Target, a DUF5666 domain-containing protein from Myxococcia: MMRRLLVPLAALALTAACAKGATTAGPAKLRAVDYHPLAIGNQWTYAGRMLGQPVEKTITIQGMKEGFFADDANGLLKVDVEGLRDEKRYLLREPIMVGKTWSAVVSVASTERFEIADVGFTANTPAGSFHDCVLVRATNRADAERSLRSEWTFAPNVGIVRISITAVVNGREIPQGSLLELTSYKLAVPKP
Starting nanobody, the first incumbent: EVQLQASGGGLVQAGGSLRLSCAASGRLSDRHVMAWFRQAPGKEREFVTAINWGNGDTSYTDSVKGRFTISRDNAKNTVYLEMNSLKPEDTAVYYCATGEAYLWYEPYTSERYDYWGQGTQVTVSS

A model of the two together, with the target as the first chain:
């Protein structure tokens, strides 16, 4: 029996399931650009629930607009020396370390406050297990008693693998059933 | 700042139709999303449908798919909700709302909508 050939736990065979093909626990210092590959043709599929409603959505980068990569869901993203951003705010900001904070004005009445809450952990999703992830947490206070808490998990060489959104009212989390997880992804092959 | 005026509610029998309107004052950008939410007596406010002001993309909660249609008229700064095949379970106060969305999932959260109109009552009798 060729069971020895089936134990290519080898760091290689595992790659079909996750970014863990690079599961070596080296001390590599990752940058914001490493946490969200941006290229035309890159595609991510998410599934889960938002406000208790089932959601399944595939997001594909289709082009460039004013220096941003433009997806087919009206999103715009780019990476610069400060981090990963959309038109309004940084979603991930350097240096990538626990306790890094930043803010963005969302409207005249509210400000989103961001924090890198965790680094270097493993996230398990339907798309696989992802090592060396980063967790960004944001709070958007709507009024004295209500806020929105958003959490993004970024995986190296993949992008966002989990999105969680919770309302917080009077300090209590209100179960909203708003959790989306990556189910599959495809990164475009670079041109020669 | 945007102000919203919702109208067009009323009493209708099951199987009937209504058209709601939501007129916006102030400028809406390509980043704005216009949405309808509803709240039945004793229930939490829930998402019904949304339309992206810039590209016209729409989304619907499952219970209204195939029965409700959201549309926009950019020249009139107005969105419409065509409600067909109405059921008693559609009875609620309907609210329109707007906010800026920069990421694909943001239209699905009520806390992202900065401006809310007055409600308009829809009552569906059996």
């Amino acid at each position: 029996m060729m069971r020895r050939l089936l134990v290519p736990l080898a760091a290689l065979a595992l790659t079909a399931a996750c970014a863990k093909g690079a599961t070596t626990a080296g001390p590599a210092k990752l940058r914001a650009v490493d946490y969200h590959p941006l290229a035309i043709g890159n595609q991510w599929t998410y599934a889960g629930r938002m406000l208790g409603q089932p959601v399944e959505k595939t997001i594909t980068i289709q082009g460039m607009k004013e220096g941003f990569f433009a997806d087919d869901a009206n999103g715009l993203l780019k990476v610069d020396v400060e981090g990963l951003r959309d038109e309004k705010r940084y979603l991930l900001r350097e240096p990538i370390m626990v306790g890094k904070t930043w803010s963005a004005v969302v409207s005249v009445a509210s400000t989103e406050r961001f924090e890198i809450a965790d680094v270097g952990f493993t996230a398990n999703t339907p798309a696989g297990s992802f090592h060396d992830c980063v967790l960004v947490r944001a709070t958007n206070r709507a009024d004295a008693e209500r806020s929105l808490r958003s959490e993004w998990t970024f995986a190296p060489n993949v992008g966002i693998v989990r999105i969680s959104i919770t309302a917080v009212v009077n300090g209590r989390e209100i179960p909203q059933g708003s959790l989306l997880e990556l189910t599959s992804y495809k990164l475009a092959v670079p041109k020669p | 700042e945007v102000q919203l005026q919702a109208s067009g509610g009323g009493l209708v029998q099951a199987g009937g139709s209504l058209r709601l309107s939501c007129a916006a004052s102030g400028r809406l950008s390509d980043r704005h999303v216009m949405a309808w939410f509803r709240q039945a007596p004793g229930k939490e406010r829930e998402f019904v449908t949304a339309i992206n002001w810039g590209n016209g993309d729409t989304s619907y909660t499952d219970s209204v798919k195939g029965r409700f249609t959201i549309s926009r008229d950019n020249a009139k700064n107005t969105v419409y909700l065509e409600m067909n095949s109405l059921k008693p379970e559609d009875t609620a106060v309907y609210y329109c709302a707007t906010g800026e969305a920069y990421l694909w999932y943001e239209p699905y959260t009520s806390e992202r909508y900065d401006y809310w109109g007055q409600g308009t009552q829809v009552t569906v009798s059996s």

The target's site is a greasy strand surface edged with charge. Tyr46, Ile59, Leu91, Trp152, Ile160, Ile163, Ile165 and Leu180 supply the hydrophobic area; Lys57, Lys65, Glu87, Arg89 and Glu112 supply charge; the loop residues Asp72 and Ala73 lie beside Asn74. The nanobody meets this surface mostly with its long CDR3, while CDR1 and CDR2 reach Asn74 and its neighbours. Both chains are numbered sequentially from their first residue. Every structure here is a model, and every verdict on binding is computed from such models, not measured; whether any of these designs really binds is unknown.

Each variant below changes the incumbent, the best design so far. A variant that improves on it takes its place, and its substitutions are carried forward.

Tyr105, in the middle of CDR3, hydrogen-bonds to the target's Trp152 and packs against Trp152, Ile163 and Ile165. The substitution is Y105V. Can a small aliphatic side chain do this job?

Prediction: the variant is expected to be a far weaker binder, so the incumbent stays. The model finds no reliable pose, leaving no new contacts to read. A likely reason is size: valine is much smaller than tyrosine and has no ring to cover this hydrophobic patch.

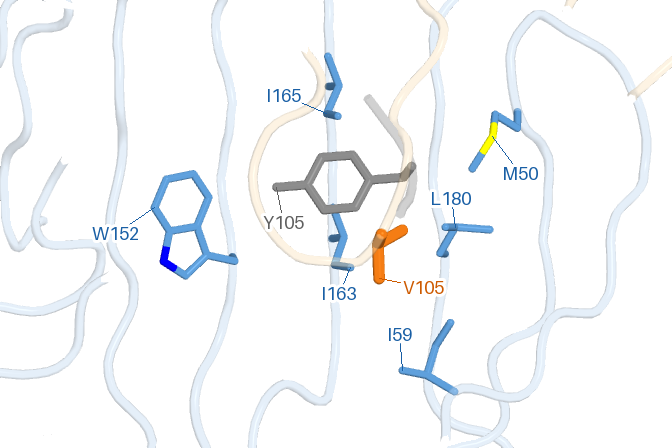
Y105V in close-up, with the old side chain gray, the new one orange and the target's Met50, Ile59, Trp152, Ile163, Ile165 and Leu180 blue. Here and below, any dashes link polar atoms that lie close in one sampled model; the text counts only contacts that most of the models share.

Next come W104V and E106W together. Trp104 packs across the target's Tyr46, Val55, Lys57, Ile59 and Leu180, and Glu106 forms a salt bridge with the target's Arg89. What happens when the bulk moves from one position to the other?

Prediction: this variant underperforms by a wide margin in silico, and the incumbent is kept. Again there is no trustworthy pose. The pair probably suffers from losing both a broad aromatic surface and a charge partner for Arg89, but the two effects cannot be separated.

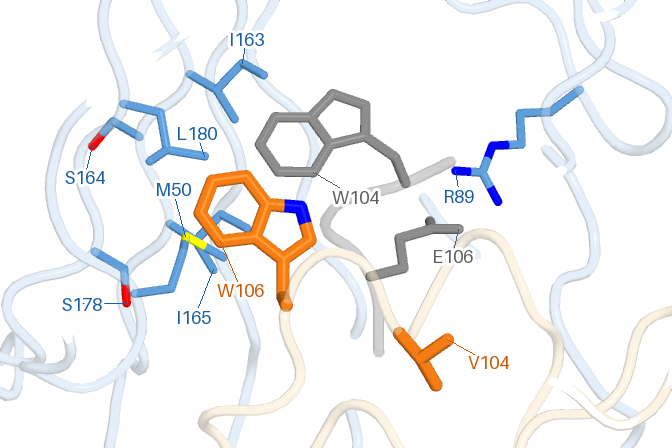
W104V and E106W, with the variant laid onto the earlier design's pose near the target's Met50, Arg89, Ile163, Ser164, Ile165, Ser178 and Leu180.

Y105E returns to the tyrosine above, now joined by S110I. Ser110, also in CDR3, only grazes the target's Leu51. Would an acid at 105 be tolerated beside Trp152 and the isoleucines?

Prediction: far inferior by the score; the incumbent holds. No dependable pose emerges. A charged side chain is a plausible misfit for a hydrophobic patch, though S110I may share the blame.

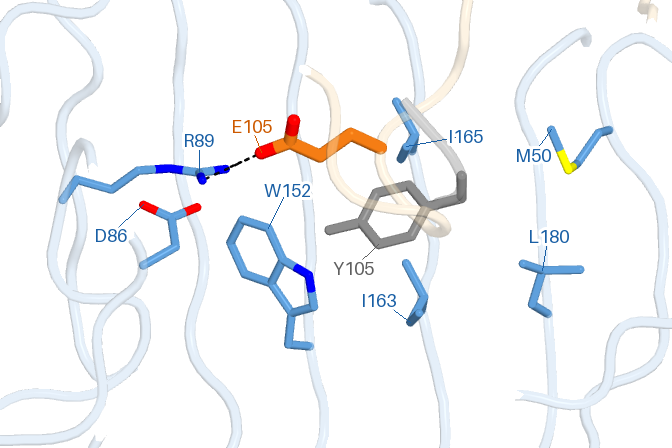
Y105E in close-up, with the target's Met50, Asp86, Arg89, Trp152, Ile163, Ile165 and Leu180.

Pro107, two positions further along CDR3, makes no lasting contact with the target. The substitution is P107R, which puts a long, positive side chain near the target's Lys57 and Ala73. Does it help or hurt?

Prediction: the variant outperforms the incumbent in silico and replaces it. Arg107's side chain hydrogen-bonds to the backbone of Ala73, despite sitting near the like-charged Lys57. Elsewhere, the binder's Glu46 gains a hydrogen bond to the target's Gln53, and its Asn52 packs on Asn74. The likely gain is a polar contact where proline offered none.

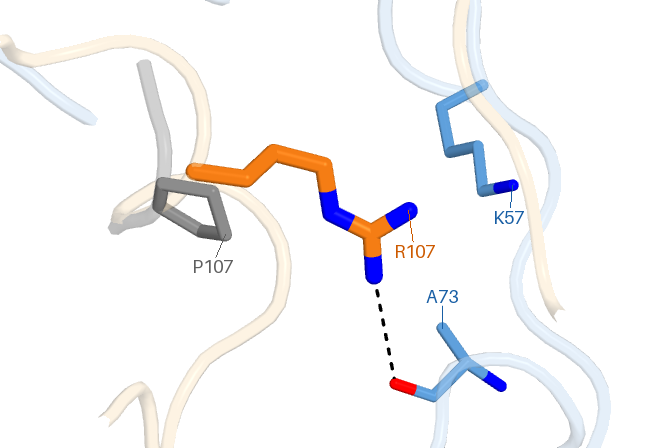
P107R in close-up, with the target's Lys57 and Ala73.

Now Y105R is paired with E106D. Tyr105 still bonds to and packs on Trp152, and also covers Ile163 and Ile165; Glu106 still pairs with Arg89. Can arginine replace the ring while a shorter acid holds the salt bridge?

Prediction: the two designs come out about level, so the incumbent remains. Arg105 packs on Trp152 and Ile163 but sits near the like-charged Arg89. Asp106 keeps the salt bridge, though it lies close to the target's Asp86. The binder's Glu44 gains a salt bridge with the target's Arg146, while Tyr102 loses its packing on Glu87 and Lys88. Gains and losses plausibly offset each other.

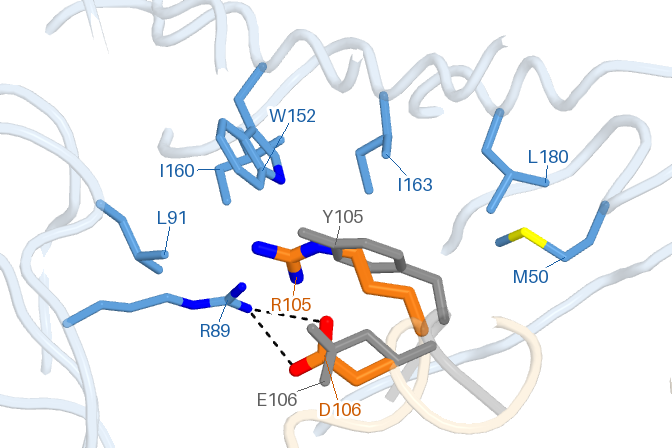
Y105R and E106D in close-up, with the target's Met50, Arg89, Leu91, Trp152, Ile160, Ile163 and Leu180.

L103E and W104N alter two neighbours in CDR3. Leu103 packs on the target's Leu91, and Trp104 spans Tyr46, Val55, Lys57, Ile59 and Leu180. Can polar side chains take over here?

Prediction: a far weaker binder is expected, and the incumbent stands. The model gives no credible pose. Swapping two hydrophobic side chains for polar ones probably costs too much greasy contact, but the test does not show which swap matters more.

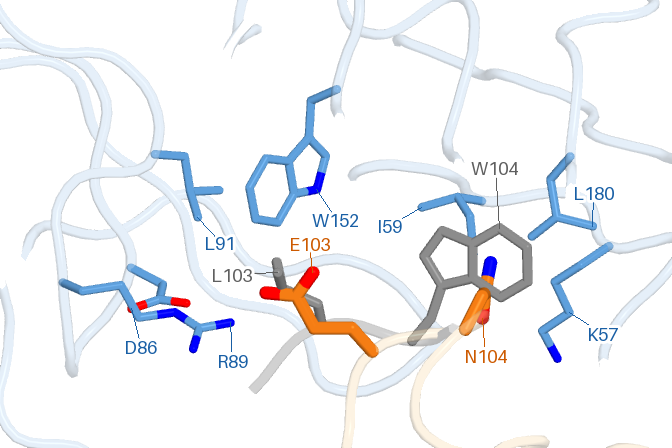
W104N and L103E, with the variant laid onto the earlier design's pose near the target's Lys57, Ile59, Asp86, Arg89, Leu91, Trp152 and Leu180.

N55R in CDR2 is combined with E106R in CDR3. Asn55's side chain hydrogen-bonds to the backbone of the target's Asp72 and packs on Asn74; Glu106 pairs with Arg89. What do two added arginines do?

Prediction: the variant is much inferior by the score, and the incumbent is retained. Arg55 keeps the old contacts and adds packing on Asp72. Arg106, however, now sits near Arg89 with the same charge, although it gains a salt bridge with Glu112 and packing on Trp152. The lost pairing with Arg89 is the likelier problem, but the pair is not separated.

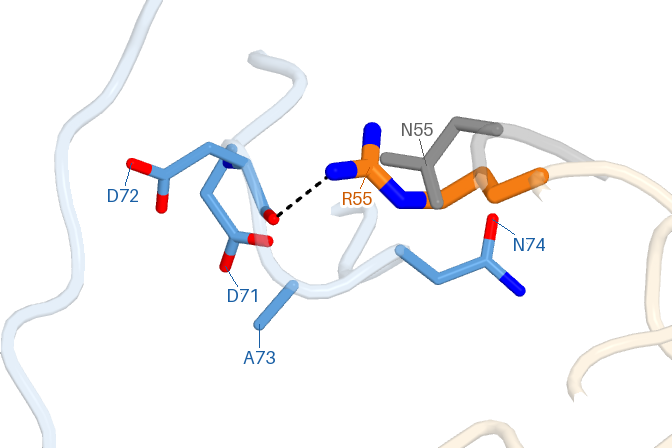
N55R in close-up, with the target's Asp71, Asp72, Ala73 and Asn74.

The binder's Asp57, in CDR2, forms a salt bridge with the target's Lys57 and packs on Ala73. D57E lengthens the side chain while keeping its charge. Does the extra length matter?

Prediction: hardly at all; the variant scores on a par with the incumbent, which stays. Glu57 makes the same two contacts, although Asn55 loses its hydrogen bond to Asp72's backbone. Preserved charge probably explains the tie.

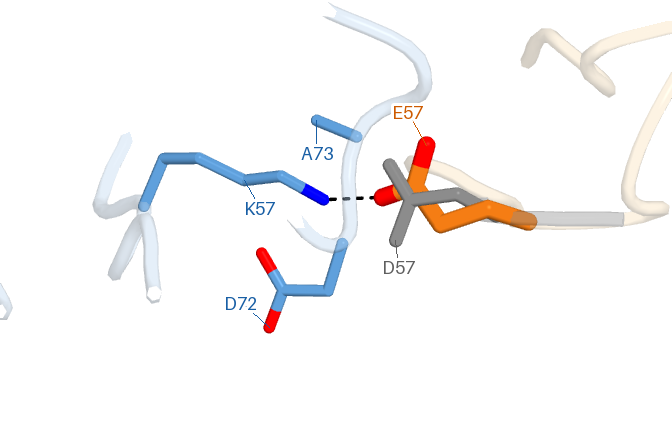
D57E in close-up, with the target's Lys57, Asp72 and Ala73.

S59R joins Y105R. Ser59, in CDR2, just brushes the target's Lys57, while Tyr105 holds its place on Trp152, Ile163 and Ile165. Where will two new arginines settle?

Prediction: the variant is expected to bind far more weakly, so nothing is carried forward. The modelled binder moves to a different pose. There Arg59 forms a salt bridge with the target's Asp118, hydrogen-bonds to Val119's backbone and packs on Phe121, whereas Arg105 has only slight contact with Asp118. Arginine beside Lys57 would face like charge, which may disfavor the original pose.

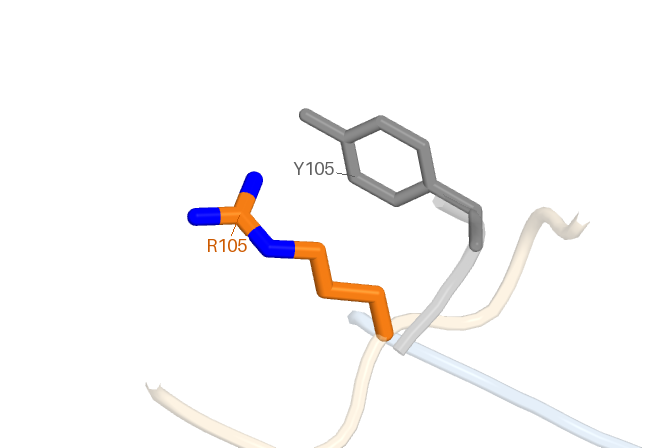
Y105R in close-up, with the old binder laid onto the new pose and no target residue near enough to be drawn.

Y105W keeps an aromatic ring at 105, and R112K comes with it. Arg112, late in CDR3, forms a salt bridge with the target's Glu112 but lies near the like-charged Arg89. Is a larger ring worth losing tyrosine's hydroxyl?

Prediction: the pair is superior by the score and becomes the incumbent. Trp105 loses the hydrogen bond to Trp152 but packs on Trp152, Ile160 and Ile163. Lys112 touches Glu112, Asn140 and Leu148 only lightly. Leu103 also gains packing on Arg89, and Trp104 on Ile163. Tryptophan's larger aromatic surface suits this patch and may drive the gain, though R112K is not ruled out.

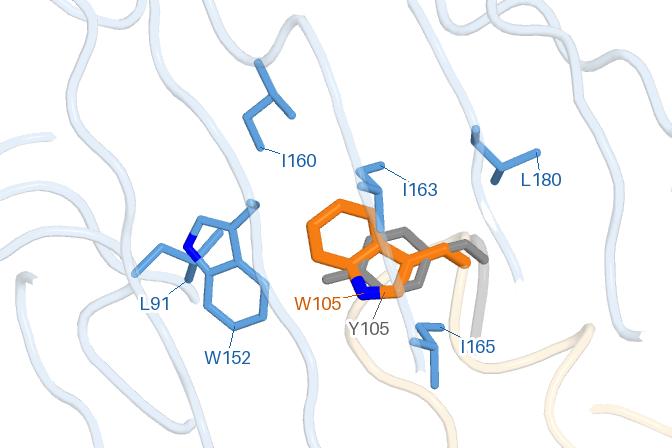
Y105W in close-up, with the target's Leu91, Trp152, Ile160, Ile163, Ile165 and Leu180.

At CDR2, D57S removes the acid that pairs with the target's Lys57 and packs on Asp72 and Ala73. Can a small, neutral side chain stand in?

Prediction: this variant underperforms in silico, and the incumbent keeps its place. Ser57 has only slight contact with Asp72, and the neighbouring Thr58 loses its backbone hydrogen bond to Lys57. The missing salt bridge is the likely cause.

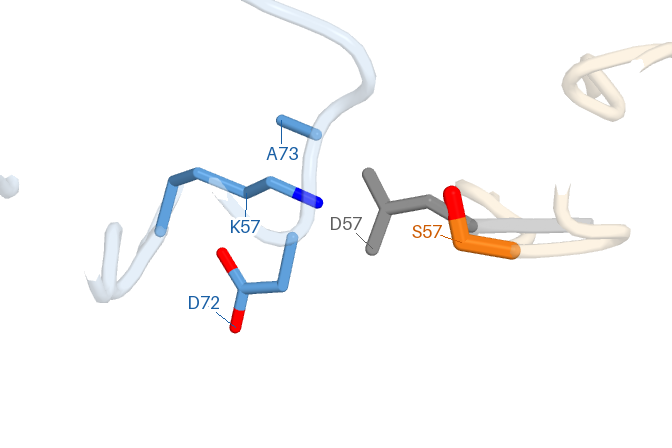
D57S in close-up, with the target's Lys57, Asp72 and Ala73.

R107P restores the original proline. Arg107 currently hydrogen-bonds to Ala73's backbone near Lys57. Does the arginine still matter now that Trp105 and Lys112 are in place?

Prediction: it appears to, since the variant is expected to be a weaker binder and the incumbent stays. Pro107 has no lasting target contact. Asn52 loses its contacts with Ala73 and Asn74, and Asn55 its bond to Asp72's backbone; a new hydrogen bond from Asp114 to the target's Ser107 does not make up for this. Loss of arginine's polar contact is a plausible reason.

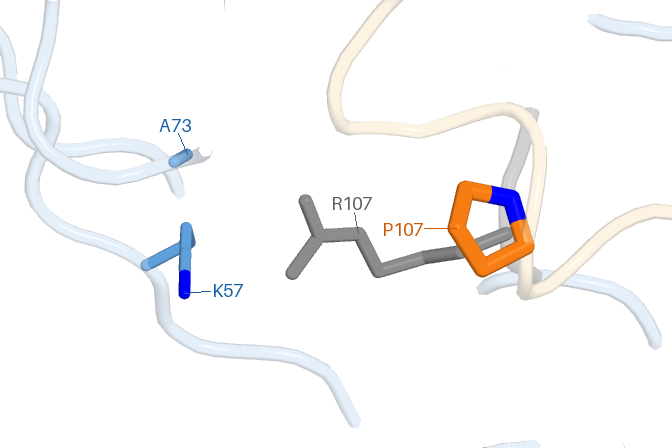
R107P in close-up, with the target's Lys57 and Ala73.

S59R is tried with a new partner, Y102D. Ser59 still barely reaches Lys57, and Tyr102, early in CDR3, packs on the target's Glu87 and Lys88. Does an acid suit position 102?

Prediction: far inferior by the score, leaving the incumbent unchanged. No pose can be relied on. Aspartate is smaller than tyrosine and would bring negative charge near Glu87, a likely handicap, but S59R could contribute as well.

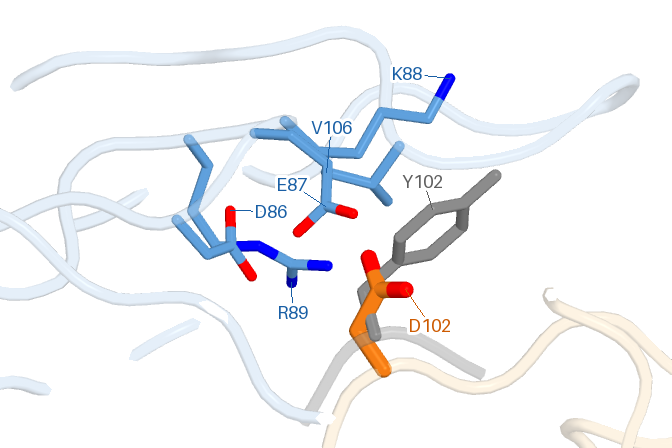
Y102D, with the variant laid onto the earlier design's pose near the target's Asp86, Glu87, Lys88, Arg89 and Val106.

N52A and A101L come as a pair. Asn52, in CDR2, hydrogen-bonds to Ala73's backbone and packs on Asn74; Ala101, at the start of CDR3, has no firm target contact. What follows from trimming one side chain and enlarging the other?

Prediction: the variant outperforms the incumbent in silico and takes over. Ala52 still packs on Asn74 but loses the hydrogen bond, and Leu101 touches nothing steadily. In CDR1, Asp30 gains a salt bridge with the target's Lys65 and Arg31 a hydrogen bond to Asn74, while Glu46 loses Gln53. The direct contacts of the two substitutions do not explain the gain.

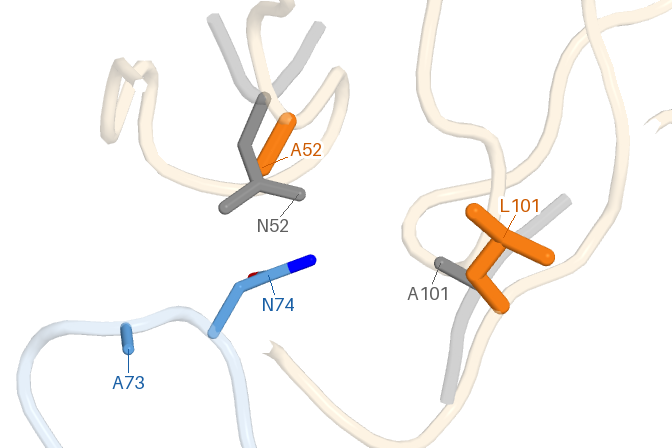
N52A and A101L in close-up, with the target's Ala73 and Asn74.

L103K and E111L exchange character within CDR3. Leu103 packs on the target's Arg89, Leu91 and Trp152; Glu111 packs on Ala142 and Leu148. Can the charge shift without cost?

Prediction: little separates the variant from the incumbent, which is retained. Lys103 packs on Leu91, forms a salt bridge with Asp86 and hydrogen-bonds to Leu76's backbone. Leu111 packs on Arg146 and Leu148. Lysine's new polar contacts may compensate for lost hydrophobic packing.

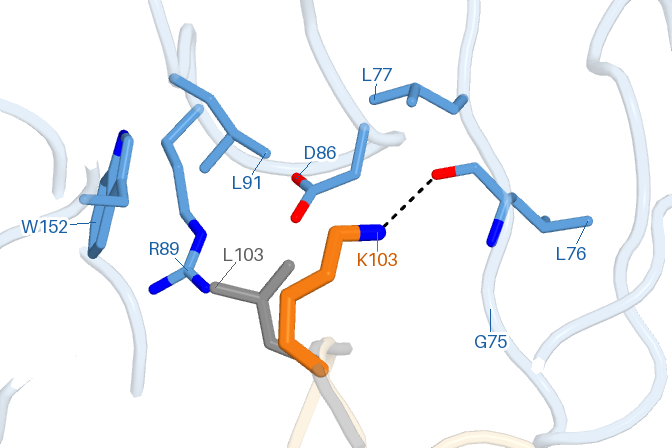
L103K in close-up, with the target's Gly75, Leu76, Leu77, Asp86, Arg89, Leu91 and Trp152.

The overall best is therefore the N52A and A101L variant, which also carries P107R, Y105W and R112K. It is predicted to be a far stronger binder than the starting design, with a confidently modelled interface.

Final design: EVQLQASGGGLVQAGGSLRLSCAASGRLSDRHVMAWFRQAPGKEREFVTAIAWGNGDTSYTDSVKGRFTISRDNAKNTVYLEMNSLKPEDTAVYYCATGELYLWWERYTSEKYDYWGQGTQVTVSS

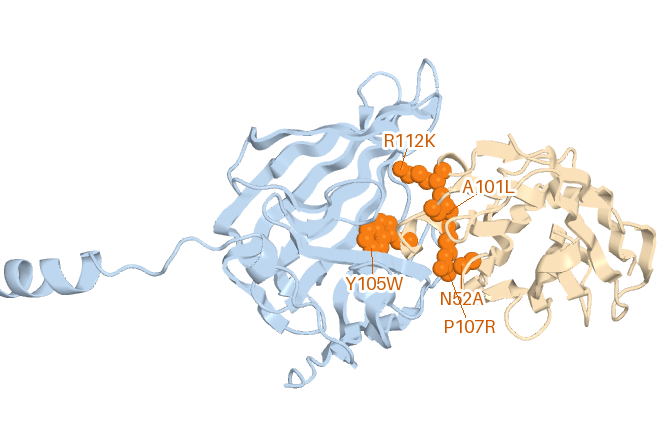
The whole final complex, with the target pale blue, the binder pale orange and the side chains that differ from the start as orange spheres.

What does this target want from a binder? The predictions favor a broad hydrophobic core in CDR3. Position 105 needs a large side chain over Trp152 and Ile163, preferably tryptophan; valine fails there alone, glutamate fails in a pair, and arginine's results depend on its company. Trp104 and Leu103 look worth keeping, although their failed replacements were never tested singly, and lysine at 103 is tolerated alongside E111L.

Charge should match its surroundings. An acid at 57 answers the target's Lys57: aspartate and glutamate score alike, and serine does worse. An acid at 106 suits Arg89, with the caution that every change there came in a pair. Arginine at 107 has the clearest support, since adding it helps and removing it hurts.

Avoid arginine at 59 and aspartate at 102, which appear only in failed pairs, so their separate effects are unknown. Alanine at 52 with leucine at 101 is favored as a pair, for reasons the contacts leave open.